# Fitting an Antibody to the Sushi Domain of Mouse C1r-B

A protein surface that mixes hydroxyl groups, charges and small hydrophobic patches poses a chemical problem: a binder must cover the nonpolar parts while compensating the polar groups for the water they lose. Here the surface belongs to a Sushi domain of mouse complement C1r-B subcomponent, and the binder is an antibody Fv.

Target sequence: KNCGQPQSLSNGDFRYITTKGVTTYEASIQYHCHEPYYKMLTRAGSSESMRGIYTCTAQGIWKNEEEGEKMPRCLP

Starting design: VH: QVQLVQSGAEVKKPGSSVKVSCKASGYNFTVYEYHWVRQAPGQGLEWMGEINAADGETDYNQRFKGRVTITADESTSTAYMELSSLRSEDTAVYYCARVNKKYYLAIAIWGQGTLVTVSS VL: DIVMTQTPLSLSVTPGQPASISCRSSQSLLDKLGFNLLHWYLQKPGQSPQLLIYEASNRASGVPDRFSGSGSGTDFTLKISRVEAEDVGVYYCMQNVSDRPTFGQGTKLEIK

HC and LC mark the antibody's heavy and light chains, each numbered sequentially. Every trial makes one or more swaps in the working design, the best one so far. The structures and outcomes are all computed predictions about the interface, and none is measured.

## Trial 1: HC K101→E

HC K101→E is predicted to destabilize the complex. In CDR-H3, the lysine lies against target I17 and S28 and hydrogen-bonds to target S28 and T55. Glutamate makes neither bond and rests against target I17 and T18. Negative charge may be unwelcome here, so the lost bonds need not be the cause. The lysine stays.

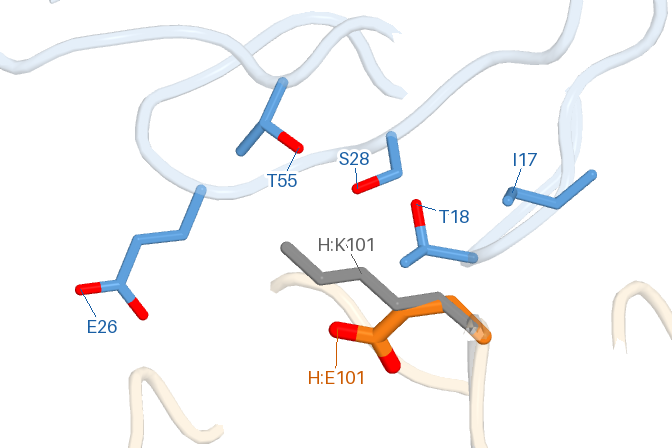
HC K101→E, with the old side chain in gray, the new one in orange, and target I17, T18, E26, S28 and T55 in blue. These views use one predicted model apiece and draw its polar contacts as dashes; the text follows the consensus of the predictions, so the two can differ.

## Trial 2: HC E33→D

The swap HC E33→D comes out ahead in the prediction. This CDR-H1 glutamate touches target T19 and hydrogen-bonds to it through the backbone. Aspartate keeps those interactions and adds a side-chain hydrogen bond, probably because its shorter reach places the carboxylate better. HC D33 enters the working design.

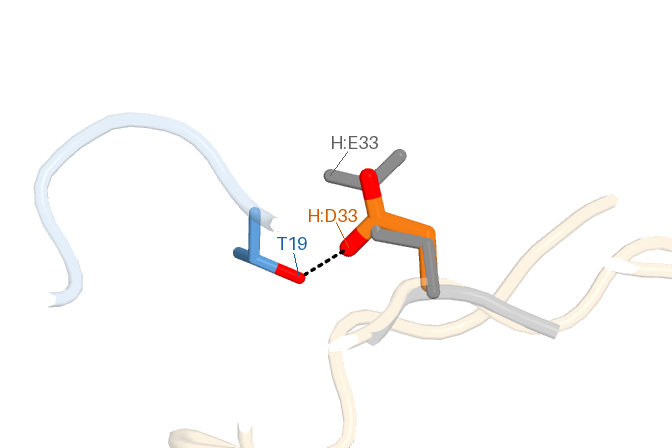
HC E33→D beside target T19.

## Trial 3: HC V99→T

With HC V99→T, the design ranks far lower. The CDR-H3 valine only grazes target I17, yet the threonine variant has no reliable predicted placement. So slight a contact does not explain the loss; the new hydroxyl may disturb packing that supports the loop. Valine is retained.

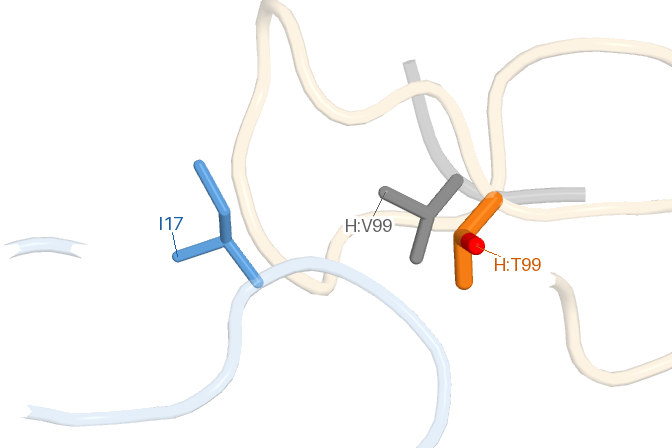
HC V99→T near target I17.

## Trial 4: HC V31→T and LC L33→Q

Together, HC V31→T and LC L33→Q are computed to be strongly unfavorable. HC V31, in CDR-H1, nestles among target T18, V22, E26 and A27, with its backbone hydrogen-bonded to target T19. LC L33, in CDR-L1, meets target D13, R15 and H32. Both swaps add polarity, but the resulting complex is too uncertain to read, and neither can be blamed alone. Both are dropped.

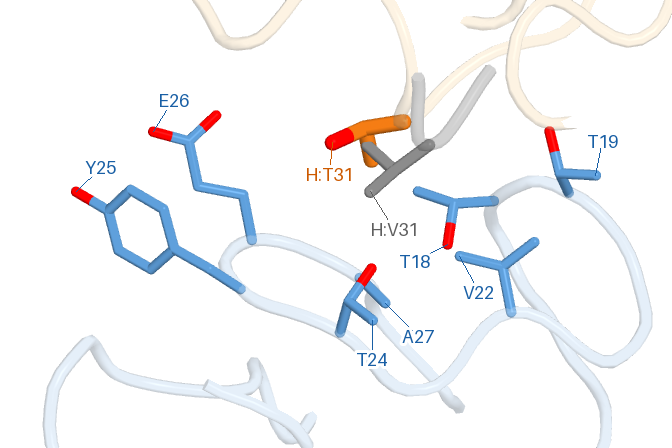
HC V31→T among target residues including T18, T19, V22, E26 and A27.

## Trial 5: HC Y27→S

HC Y27→S leaves predicted binding essentially unchanged. Tyrosine and serine alike only brush target E26, suggesting that this CDR-H1 ring adds little to the interface. The working design keeps tyrosine.

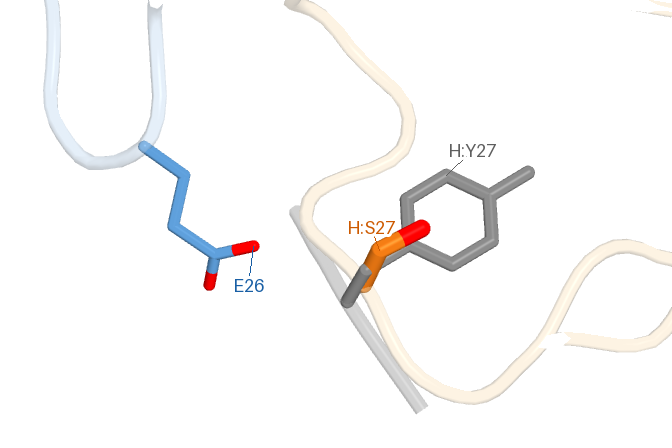
HC Y27→S beside target E26.

## Trial 6: HC V31→Q

HC V31→Q is predicted to diminish binding sharply. Valine fits among target T18, V22, E26 and A27, whereas glutamine yields no dependable arrangement. The niche seems to prefer a compact nonpolar group, which may also position the backbone for bonding to target T19. Valine stays.

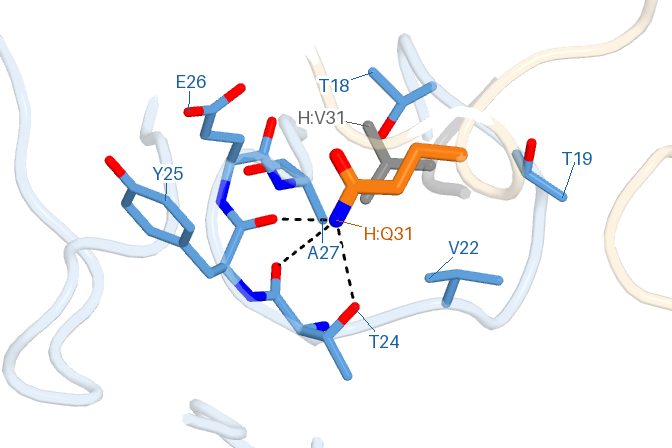
HC V31→Q with target T18, T19, V22 and T24 through A27.

## Trial 7: LC L33→D

The design carrying LC L33→D ranks higher. Leucine lies against target D13, R15 and H32. Aspartate keeps the contact with target H32 but sits near the like charge of target D13, so the contacts do not readily explain the gain. The nearby positive charge of target R15 may offset the repulsion. LC D33 is carried forward.

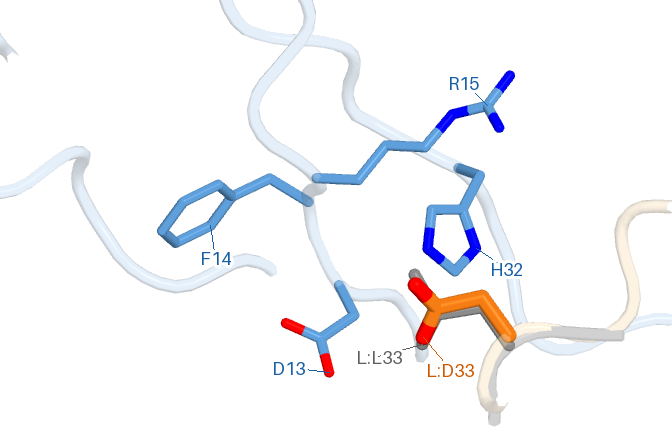
LC L33→D beside target D13, F14, R15 and H32.

## Trial 8: HC K101→H and HC Y104→I

The pair HC K101→H and HC Y104→I comes out behind in the prediction. Histidine trades the lysine's hydrogen bond to target T55 for contact with target I17 and S28. Further along CDR-H3, isoleucine still meets target Q30 and I53, but loses the tyrosine's contact with target S49 and its hydrogen bonds to the backbone of target E48 and S49. HC V31 also parts from target T18, and HC L105 from target R15. The effects cannot be separated, and neither swap is kept.

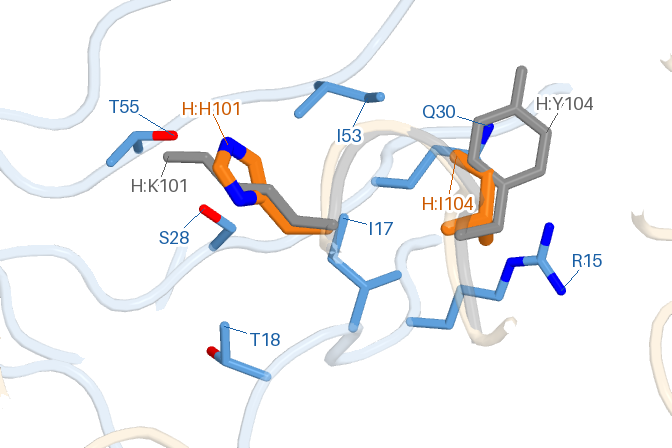
HC K101→H and HC Y104→I with target R15, I17, T18, S28, Q30, I53 and T55.

## Trial 9: HC Y27→R and HC V31→D

Combining HC Y27→R with HC V31→D is predicted to destabilize the complex severely. The tyrosine only skims target E26, while the valine fills its niche beside target V22 and E26; after the swaps, no trustworthy binding geometry emerges. An acid in that niche is a plausible cause, though arginine may contribute. Both swaps are discarded.

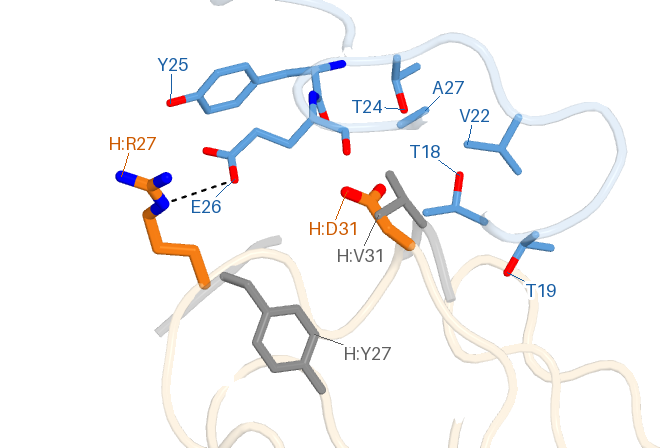
HC Y27→R and HC V31→D near target residues including T19, V22 and E26.

## Trial 10: HC N52→A and HC K102→G

HC N52→A with HC K102→G is computed to be unfavorable. Before and after, the CDR-H2 position only brushes target T19, and the CDR-H3 position target S49 and M50. Glycine also grazes target I53, and HC K101 gains contact with target S28. These changes do not explain the loss, which might reflect altered loop shape or flexibility. The working design stands.

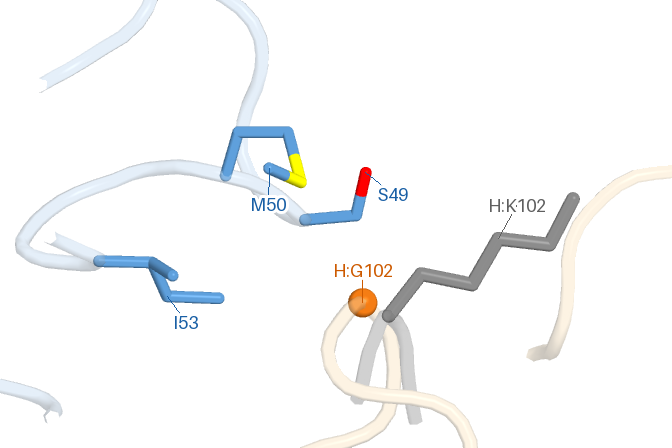
HC K102→G near target S49, M50 and I53.

## Trial 11: LC F35→D

LC F35→D ranks far below the working design. The CDR-L1 ring rests against target R15 and H32. Aspartate instead forms a salt bridge with target R15, as does LC D31, and LC D33 no longer crowds target D13. These attractive-looking changes apparently cannot replace a broad aromatic face against arginine and histidine. Phenylalanine remains.

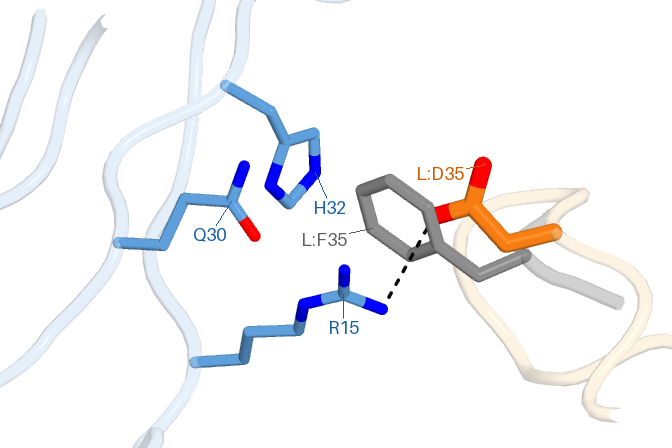
LC F35→D beside target R15, Q30 and H32.

## Trial 12: HC Y103→L

HC Y103→L comes out far behind in the prediction. The tyrosine has no persistent contact with the target, yet the leucine variant cannot be placed with confidence. Direct contacts offer no explanation; the ring may brace CDR-H3 within the antibody. Tyrosine is kept.

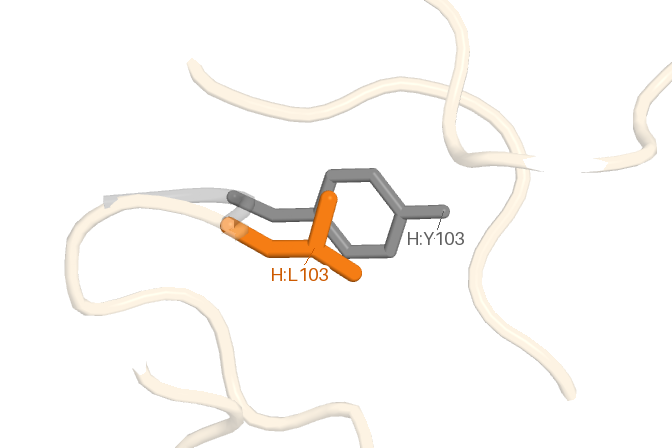
HC Y103→L, with no target residue close enough to be drawn.

## Trial 13: HC A54→Y and HC Y104→G

Making HC A54→Y and HC Y104→G together is predicted to boost binding. In CDR-H2, alanine scarcely reaches target V22, while tyrosine settles against it. Glycine gives up the old ring's interactions with target Q30, E48, S49 and I53 and only skims target R15 and I17. HC K101 gains contact with target S28 as HC L105 leaves target R15. Better hydrophobic coverage, a relaxed CDR-H3, or both could be responsible. The pair joins the working design.

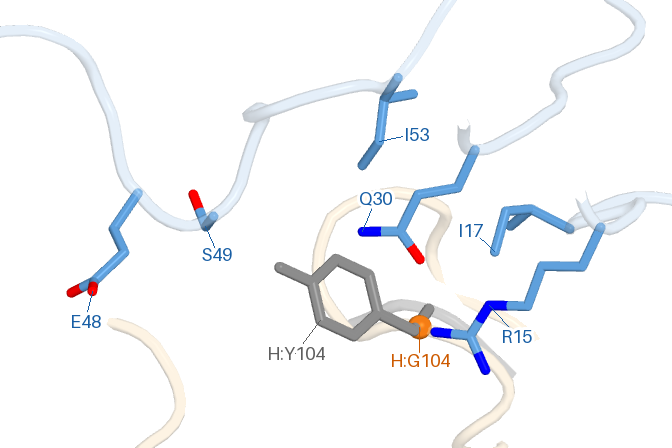
HC Y104→G with target R15, I17, Q30, E48, S49 and I53.

## Trial 14: HC K101→P

HC K101→P is computed to be roughly neutral. Proline keeps the contact with target S28 but loses the hydrogen bond to target T55. Neither that bond nor the positive charge therefore seems essential in this design. Lysine stays.

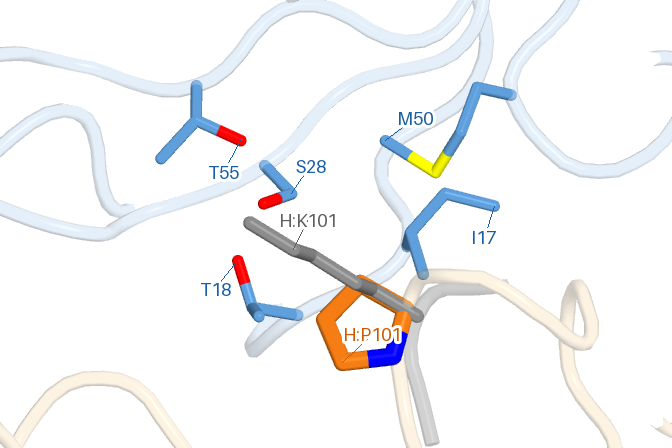
HC K101→P near target I17, T18, S28, M50 and T55.

## Trial 15: HC G104→D

With HC G104→D, the design ranks lower. Glycine hardly meets the target, whereas aspartate forms a salt bridge with target R15 and a hydrogen bond to target Q30. The added contacts do not explain the decline; dehydrating the carboxylate or restricting the backbone may cost more than they return. Glycine is retained.

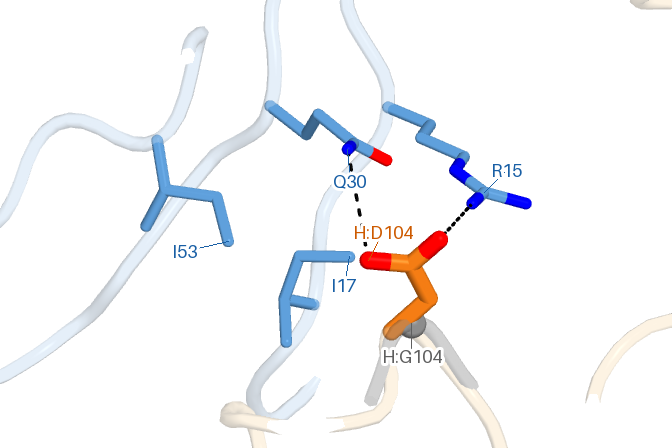
HC G104→D beside target R15, I17, Q30 and I53.

## Trial 16: LC F35→L

LC F35→L is predicted to diminish binding greatly. Leucine still touches target R15 but misses target H32, and the arginine's salt bridge shifts from LC E55 to LC D33. Taken with the aspartate result at this position, this suggests that a flat ring organizes the patch in a way that hydrophobicity alone cannot. The swap is dropped.

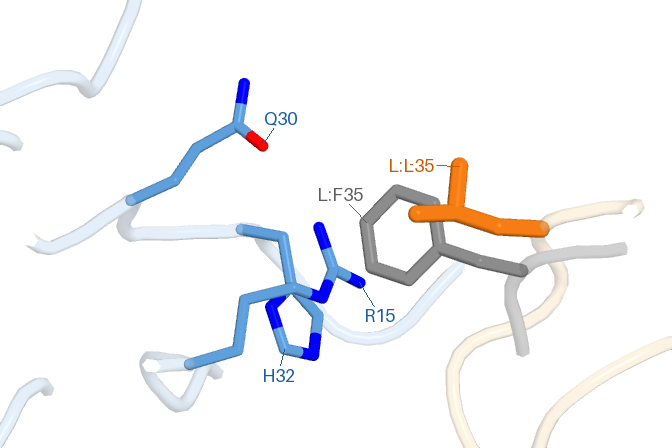
LC F35→L beside target R15, Q30 and H32.

## Trial 17: HC Y54→R

HC Y54→R is computed to be unfavorable. Both side chains lie against target V22, so the contacts do not distinguish them. An aromatic ring probably suits that nonpolar partner better than a flexible, charged chain. Tyrosine remains.

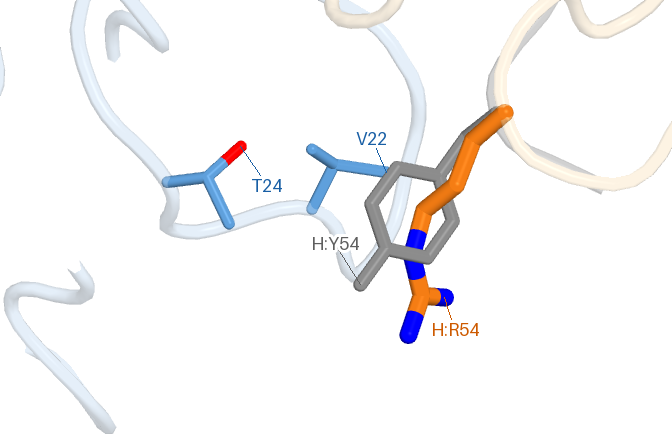
HC Y54→R near target V22 and T24.

## The final design

The best design comes from trial 13 and carries HC E33→D, HC A54→Y, HC Y104→G and LC L33→D. It ranks far higher than the start, and its interface is predicted with confidence.

Final sequence: VH: QVQLVQSGAEVKKPGSSVKVSCKASGYNFTVYDYHWVRQAPGQGLEWMGEINAYDGETDYNQRFKGRVTITADESTSTAYMELSSLRSEDTAVYYCARVNKKYGLAIAIWGQGTLVTVSS VL: DIVMTQTPLSLSVTPGQPASISCRSSQSLLDKDGFNLLHWYLQKPGQSPQLLIYEASNRASGVPDRFSGSGSGTDFTLKISRVEAEDVGVYYCMQNVSDRPTFGQGTKLEIK

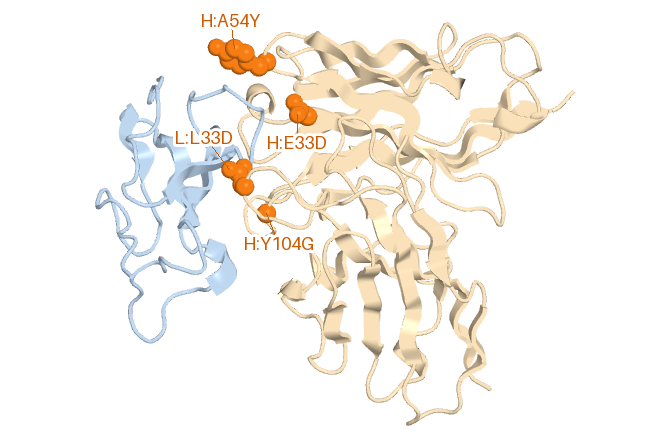
The final complex, with the target in pale blue, the binder in pale orange, and side chains that differ from the start as orange spheres.

## What this target wants

Around target T18, T19 and V22, the predictions favor a compact nonpolar valine at HC 31 and a short hydrogen-bonding aspartate at HC 33. They also favor tyrosine at HC 54 together with glycine at HC 104, although the separate shares of that gain are unknown. HC N28, Y32 and L105 add contacts that no swap tests. HC K101 meets target S28 and T55, and its position tolerates proline.

Around target R15 and H32, the predictions favor an aromatic ring at LC 35 and aspartate over leucine at LC 33, with LC E55 supplying the salt bridge to the arginine.

They argue against acids at HC 101, HC 104 and LC 35, leucine at LC 35, arginine at HC 54, and glutamine, perhaps polar groups generally, at HC 31. They also favor preserving HC V99 and Y103, which seem to matter despite little or no direct contact. On this surface, an added salt bridge does not by itself improve predicted binding.